The starting design is a 117-residue nanobody that sits against a DUF4440 domain-containing protein from Cytophagales. Its CDR3 loop lies across a helical surface and reaches a nearby strand, while CDR2 meets the end of a helix and the loop that follows.

Target: MSTHEIHPFIPYIAAILFKCEEVDIKQVLKNQVECWNSGDLECYMEGYWRSDQLMFVGKKGVTYGWESTLSMYQKSYPSKEKMGFLEMDIKDIYPLSEDYWFVIGQWKLTRSGDTPQGYFSLLFRMIDGEWKVVVDHSS

Starting binder: DVQLVESGGGVVQPGGSLRLSCVASGYGVRIGAAGWYRQAPGKEREKVAHINSSGDTDYADSAKGRFTISRDESKNTVYLQMNSLRPEDTAAYYCRAHIRGRSNFYWGQGTLVTVSS

Here is the predicted structure of the unmutated complex.
């Protein structure tokens, strides 16, 4: 296997487009962090696919659907104090295809009484001209 | 296509008032969270006021007690009522809004406010 070989099906224009898409995906996450730190869960949830097929995987299992995921966040974070100050550290970000990207990162909340943290894996999909999280696995 | 258009800027004497408007337009566009920012010459852009999706508001210390942000969803418009204006309020004022159903924030082009005698 050669690690020096540039794949013949990925021209330099495609590599430029992936760089633009990487920036766009990072911006979605940046907007979500801003929304969270403003105490605005509805704004935060706009980074997620508005569909019954959305999957959120957490400690308690899988939550299906945008509305159910919002309800879960509202229940778990009923106040700005419980939401705390969110920081994200992106560890890996790469395309799976033109319409799917994968992100691995670390989240941390700074709040009164504790500083919980964990990791996330996100599957992003291009939907109606916007990158949306379609699967979120957070620990 | 999302557009945010500010209006209501102008020249006013110290102690005066202005009401800024930011109208969101485009097919199916509805304003969610929104805010007003300003930038004076040679300074960094700073937040002035913010209104959450739920309607909760937040203000910079320089604006508290003088400025009021509000949102009229039926008109797809965000307002900044500015009272007791001071020369240091002179700046370009920008609307920034989240559009419901969209991942991104959008900026308007700005409106100039000049406070001078």
């Amino acid at each position: 296997m050669s690690t020096h070989e540039i794949h013949p099906f990925i021209p330099y224009i495609a590599a430029i487009l992936f760089k633009c898409e990487e920036v766009d995906i990072k911006q979605v996450l940046k907007n979500q962090v801003e929304c969270w730190n403003s105490g605005d869960l509805e704004c935060y949830m706009e980074g997620y696919w508005r569909s019954d097929q959305l999957m959120f995987v957490g400690k308690k299992g899988v939550t299906y659907g945008w509305e159910s995921t919002l309800s879960m966040y509202q229940k778990s974070y009923p106040s700005k104090e419980k939401m705390g100050f969110l920081e994200m550290d992106i560890k890996d970000i790469y395309p799976l295809s033109e319409d799917y990207w994968f992100v691995i990162g670390q989240w941390k909340l700074t709040r009164s009484g504790d500083t919980p943290q964990g990791y996330f894996s996100l599957l992003f999909r291009m939907i109606d001209g916007e990158w949306k999280v379609v699967v979120d696995h957070s620990s | 296509d999302v557009q945010l258009v500010e209006s209501g800027g102008g020249v006013v004497q110290p102690g005066g008032s202005l009401r800024l408007s930011c109208v969101a337009s485009g097919y199916g566009v509805r304003i969610g969270a929104a805010g007003w920012y300003r930038q004076a010459p040679g300074k960094e852009r700073e937040k002035v006021a913010h209104i959450n999706s739920s309607g909760d508001t937040d203000y910079a210390d320089s604006a508290k007690g003088r400025f009021t942000i509000s949102r009229d969803e039926s008109k797809n418009t965000v307002y900044l009522q500015m009272n007791s204006l001071r020369p240091e309020d002179t700046a370009a004022y920008y609307c920034r809004a989240h559009i419901r159903g969209r991942s991104n924030f959008y900026w308007g082009q700005g409106t100039l406010v000049t406070v001078s005698s």

Residues are numbered sequentially along each chain, not by an antibody scheme. The site is largely acidic: binder Arg96 and Arg102 form salt bridges with target Glu34 and Glu130, respectively, and binder Ser53 hydrogen-bonds to target Asp40. Binder His98 and Phe105 both rest against target Cys43.

All structures and binding outcomes here are computed, not measured. Each round swaps binder residues in the baseline, the best design so far.

## Round 1: Positions 52 and 100

Binder Asn52 hydrogen-bonds to the backbone of target Ser38 and touches Asp40, while binder Arg100 grazes target Glu42 and Glu46. With Asn52→Lys + Arg100→Lys, does the binder hold on any differently?

Yes, its predicted hold weakens, so the baseline stays. Lys52 lies against target Gly39 and Asp40 and bonds to the Gly39 backbone, and binder Asn104 gains a hydrogen bond to target Asn31. These contacts do not explain the decline.

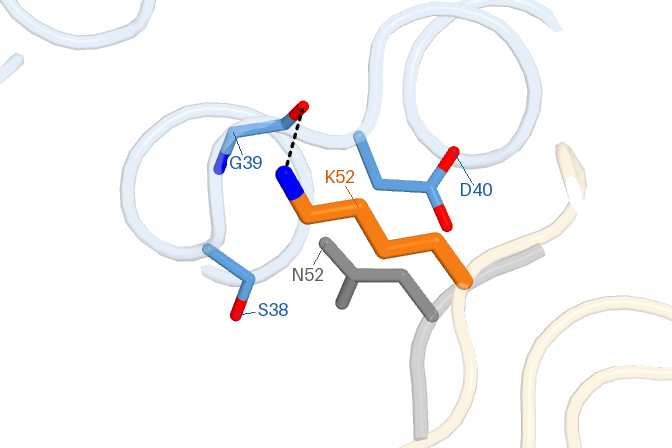
Asn52→Lys beside target Ser38, Gly39 and Asp40, with the old side chain gray, the new one orange and target residues blue. The close-ups each come from a single predicted structure, whose polar contacts are dashed; the text follows the consensus of the predictions, so the two can differ.

## Round 2: Positions 52 and 98

Binder Asn52 meets target Ser38 and Asp40, and His98 leans on target Cys43 and Glu46. Does Asn52→Lys + His98→Gln hurt binding?

No, it helps predicted binding, and both swaps enter the baseline. Lys52 sits as in round 1. Gln98 keeps histidine's contacts and adds a hydrogen bond to the target's Cys43 backbone. Binder Ala33 now touches that cysteine too, though Ser103 loses a bond to target Trp131 and Phe105 leaves target Glu34. Glutamine's flexible amide may suit this backbone, but it is not tested alone.

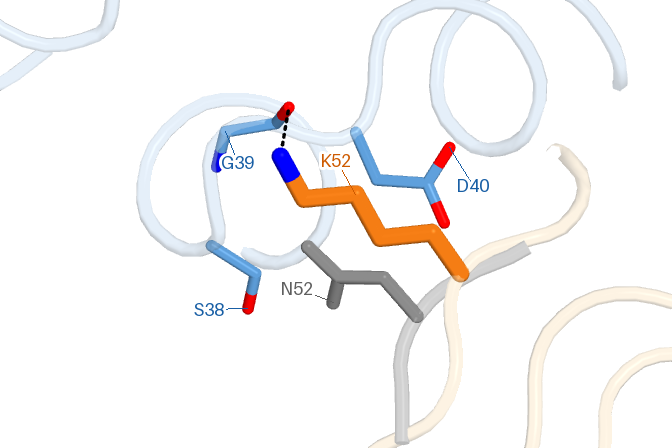
Asn52→Lys with target Ser38, Gly39 and Asp40.

## Round 3: Position 100

Binder Arg100 only brushes target Glu42 and Glu46. Does Arg100→Lys reduce affinity?

No, predicted affinity seems steady, and the baseline is unchanged. Lys100 just reaches target Glu46. Trading one positive side chain for another probably matters little at the interface's edge.

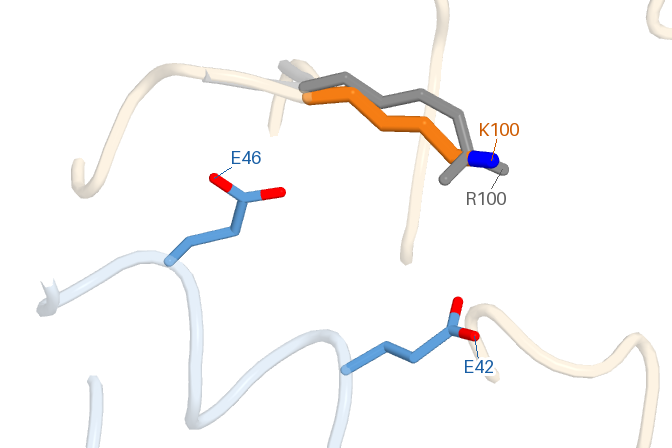
Arg100→Lys with target Glu42 and Glu46.

## Round 4: Position 96

Binder Arg96 forms the salt bridge to target Glu34. If we swap in Arg96→Tyr, does the binder's hold change?

Yes, the predicted hold is far weaker, and Arg96 stays. The variant cannot be placed reliably on the target. Losing the positive partner for the glutamate is a plausible cause, as is the bulky ring.

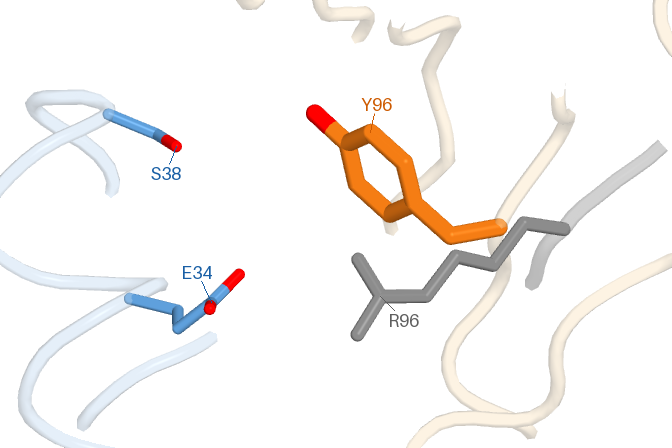
Arg96→Tyr with target Glu34 and Ser38.

## Round 5: Positions 54 and 100

Binder Ser54 skims target Glu42, and Arg100 skims target Glu42 and Glu46. Does Ser54→Ile + Arg100→Tyr hurt binding?

Yes, predicted binding suffers badly, and neither swap is kept. No dependable bound arrangement emerges. Bulky, more hydrophobic side chains may suit this acidic edge poorly, though their effects cannot be separated.

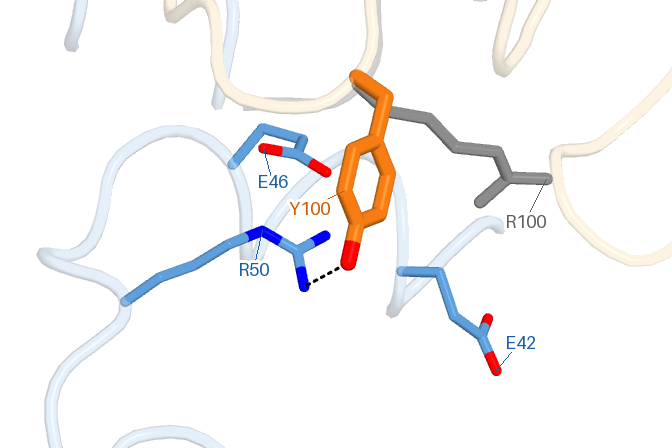
Arg100→Tyr with target Glu42, Glu46 and Arg50.

## Round 6: Positions 54 and 100 again

Binder Ser54 and Arg100 still make only glancing contact with those target glutamates. Does Ser54→Asn + Arg100→Lys reduce affinity?

No, predicted affinity seems to increase, and both swaps join the baseline. Asn54 finds no lasting partner on the target, and Lys100 grazes target Glu46. Since Lys100 alone is neutral in round 3, Asn54 appears to matter, by itself or with the lysine. The contacts do not show why.

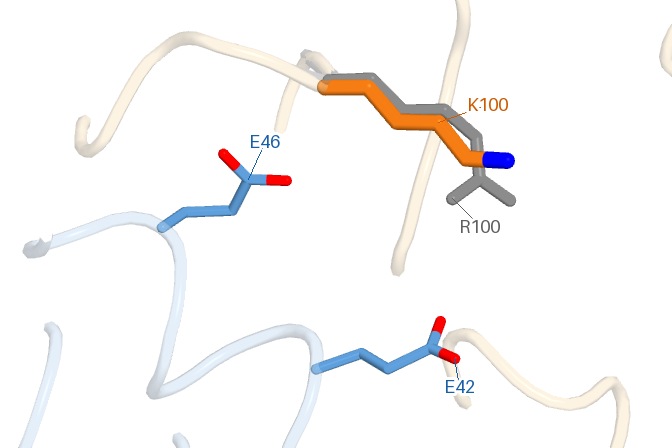
Arg100→Lys near target Glu42 and Glu46.

## Round 7: Positions 102 and 103

Binder Arg102 pairs its charge with target Glu130. Ser103 touches target Val28 and hydrogen-bonds to target Asn31 and Glu130. With Arg102→Asn + Ser103→His, does the binder hold on differently?

Yes, it is predicted to lose much of its hold, so the baseline stands. Asn102 hydrogen-bonds to target Glu46 and Glu130, but the salt bridge is gone. His103 keeps the contacts with target Val28 and Asn31 but no longer bonds to Glu130. A poorer grip on that glutamate likely contributes.

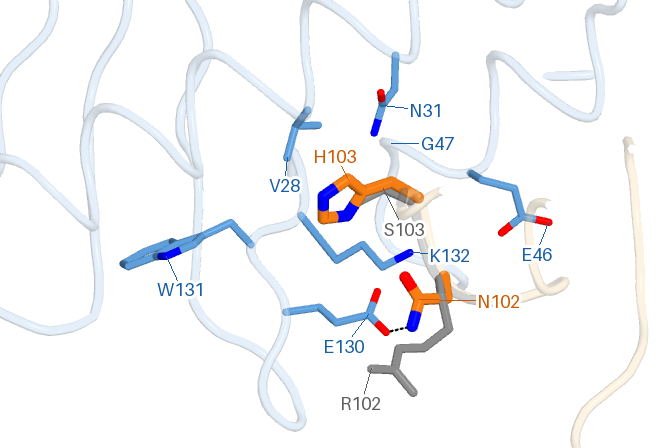
Arg102→Asn + Ser103→His with target Val28, Asn31, Glu46 and Glu130.

## Round 8: Positions 52 and 98

Binder Lys52 lies along target Gly39 and Asp40, while Gln98 bonds to the target's Cys43 backbone and touches Glu46. Does Lys52→Thr + Gln98→Tyr hurt binding?

Yes, predicted binding falls sharply, and the pair is dropped. Thr52 reaches only target Asp40, and Tyr98 keeps glutamine's neighbors without its hydrogen bond. Binder Gly101 also loses its backbone bonds to target Glu46 and Lys132. New contacts, including a salt bridge from binder Asp58 to target Lys80, apparently cannot compensate.

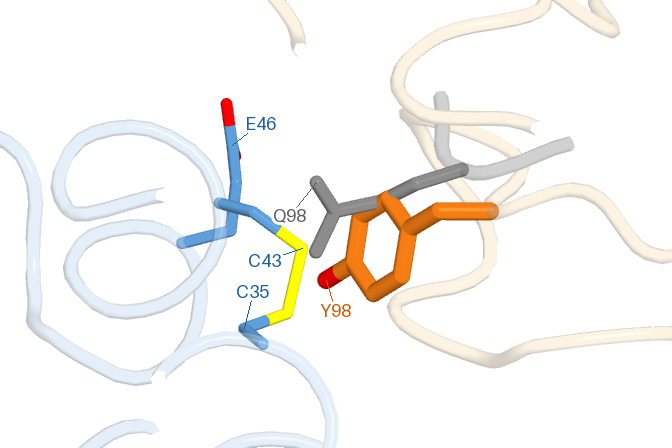
Gln98→Tyr with target Cys35, Cys43 and Glu46.

## Round 9: Positions 103 and 105

Binder Ser103 nestles among target Val28, Asn31 and Glu130, and Phe105 covers target Asn31, Cys35 and Cys43. Does Ser103→Arg + Phe105→Asn reduce affinity?

Yes, predicted affinity seems to drop steeply, and the baseline stays. The variant's placement is uncertain. Arginine may crowd the space serine fits, and asparagine may cover the cysteines less well than an aromatic ring.

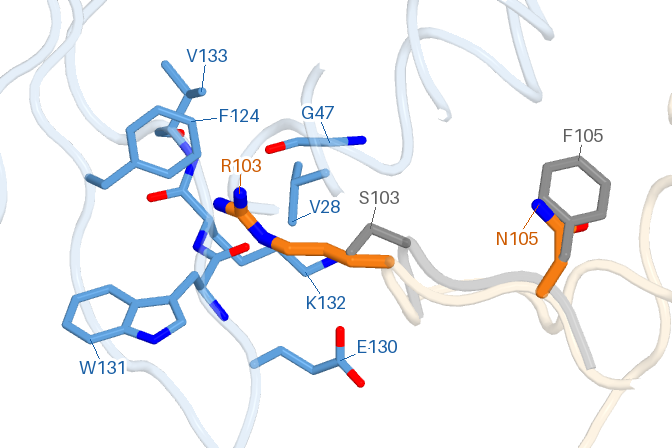
Ser103→Arg + Phe105→Asn laid onto the earlier design's pose, with target Val28, Phe124, Glu130 and Lys132.

## Round 10: Positions 50 and 96

Binder His50 brushes target Ser38, and Arg96 pairs with target Glu34. If we swap in His50→Gln + Arg96→Lys, does the hold change?

Not really; the predicted hold is about the same, and neither swap is adopted. Gln50 still brushes target Ser38, and Lys96 preserves the salt bridge. Together with round 4, this suggests that positive charge is what position 96 needs.

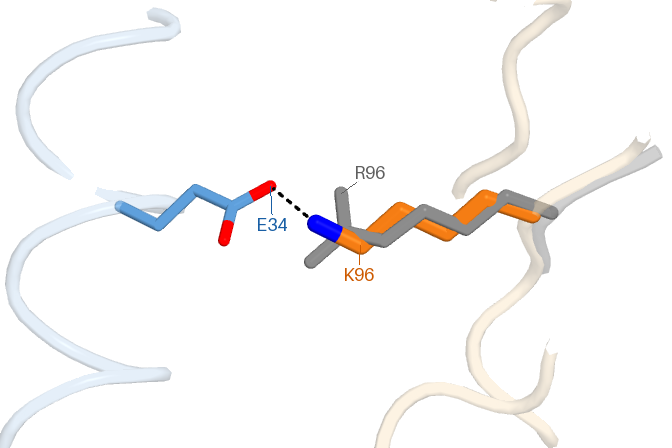
Arg96→Lys with target Glu34.

## Round 11: Positions 28 and 33

In the binder's CDR1, Gly28 has no consistent target contact, and Ala33 touches target Cys43. Does Gly28→Ala + Ala33→Ser hurt binding?

No, predicted binding is essentially unchanged, and the baseline remains. Ala28 likewise finds no partner, and Ser33 still meets the cysteine, probably because it is close to alanine in size.

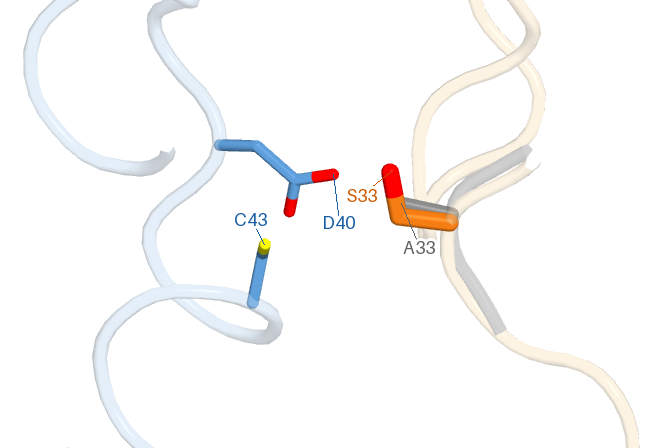
Ala33→Ser with target Asp40 and Cys43.

## Round 12: Positions 33 and 104

Binder Ala33 rests on target Cys43, and Asn104 hydrogen-bonds to target Asn31. Does Ala33→Ser + Asn104→Gly reduce affinity?

Yes, predicted affinity seems to decrease, so both are set aside. Ser33 now only grazes target Asp40 and Cys43, and Gly104 loses the hydrogen bond. Serine is tolerated in round 11, which casts suspicion on the glycine without isolating it.

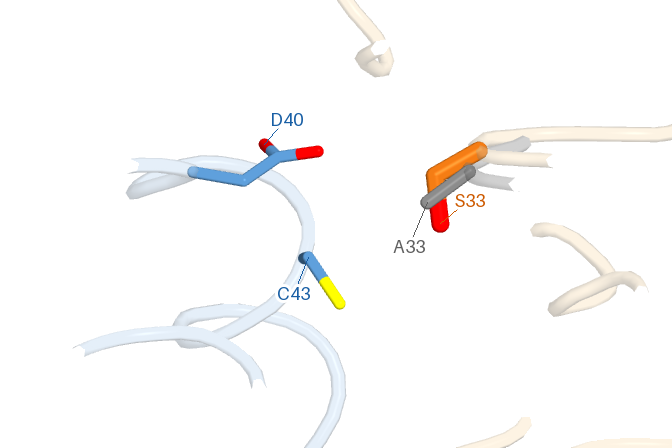
Ala33→Ser near target Asp40 and Cys43.

## Round 13: Position 52

Binder Lys52 stretches across target Gly39 and Asp40. With Lys52→Ser, does the binder hold on any differently?

Yes, its predicted hold is much weaker, and lysine stays. Ser52 touches only target Asp40, like threonine in round 8. This acidic loop seems to favor lysine's reach, its charge, or both.

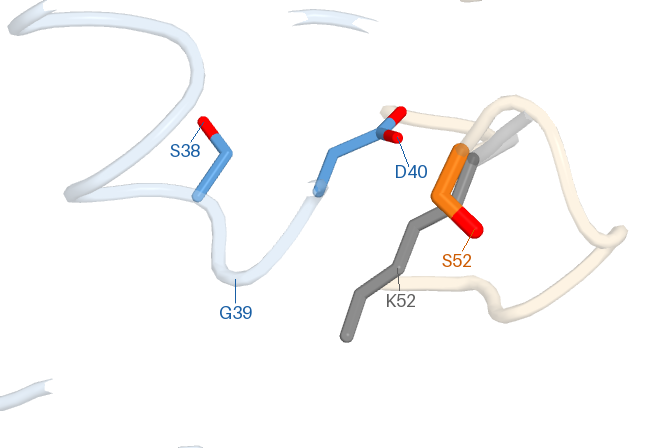
Lys52→Ser with target Ser38, Gly39 and Asp40.

## Round 14: Positions 98 and 101

Binder Gln98 bonds to the target's Cys43 backbone, and Gly101 uses its own backbone to bond to target Glu46 and Lys132. Does Gln98→Tyr + Gly101→Tyr hurt binding?

Yes, it greatly hurts predicted binding, and the baseline stands. Those hydrogen bonds vanish: Tyr98 touches only target Glu46, and Tyr101 scarcely reaches target Glu130. The large rings probably keep CDR3 from seating closely.

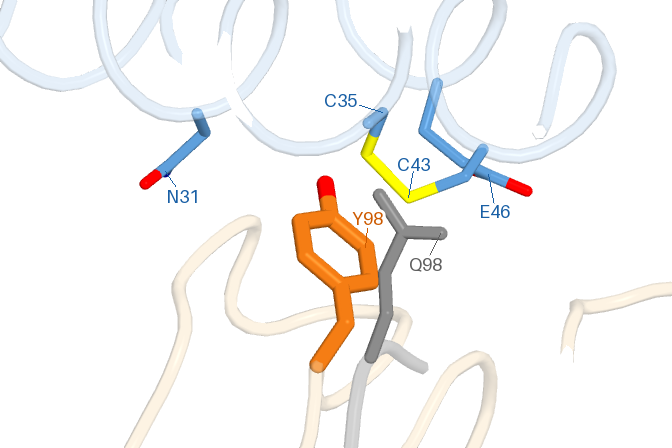
Gln98→Tyr with target Asn31, Cys35, Cys43 and Glu46.

## Round 15: Position 33

Binder Ala33 sits against target Cys43. Does Ala33→Pro reduce affinity?

No, predicted affinity seems to increase, and proline enters the baseline. Pro33 keeps the cysteine contact, while binder Ser103 loses touch with target Val28. The contacts do not explain the gain, though proline may stiffen CDR1 in a useful shape.

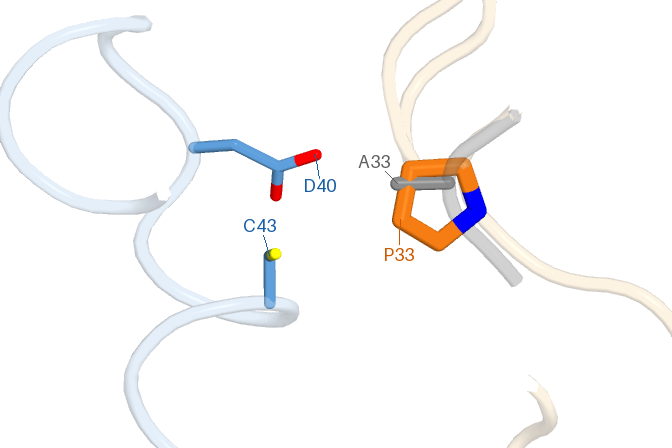
Ala33→Pro with target Asp40 and Cys43.

## What the predictions favor

The best design carries Ala33→Pro + Asn52→Lys + Ser54→Asn + His98→Gln + Arg100→Lys. It is predicted to bind far better than the start, with a confidently modeled interface.

Final binder: DVQLVESGGGVVQPGGSLRLSCVASGYGVRIGPAGWYRQAPGKEREKVAHIKSNGDTDYADSAKGRFTISRDESKNTVYLQMNSLRPEDTAAYYCRAQIKGRSNFYWGQGTLVTVSS

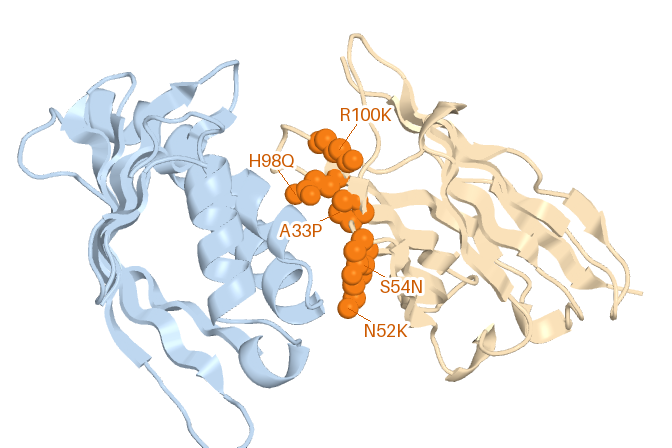
The whole final complex, with the target pale blue, the binder pale orange and side chains that differ from the start as orange spheres.

The predictions favor positive binder side chains facing the target's acids: arginine or lysine at 96 for target Glu34, and arginine at 102 for target Glu130. Alongside Gln98, they favor a long lysine at 52, which in the final complex bonds to the target's Ser38 backbone.

Close polar contacts carry much of the rest. Binder Gln98 bonds to the target's Cys43 backbone, and small residues meet target Asp40 (binder Ser53), Glu46 and Lys132 (binder Gly101), and Asn31 and Glu130 (binder Ser103). Binder Pro33 and Phe105 give target Cys43 nonpolar cover, and asparagine looks worth keeping at binder positions 54 and 104.

The predictions disfavor tyrosine at binder position 96 and a short serine at 52. Less certainly, since the evidence comes from paired swaps, they also disfavor hydrophobic bulk at 54 and 100, large rings at 98 and 101, larger residues at 103, and giving up the charge at 102 or the ring at 105.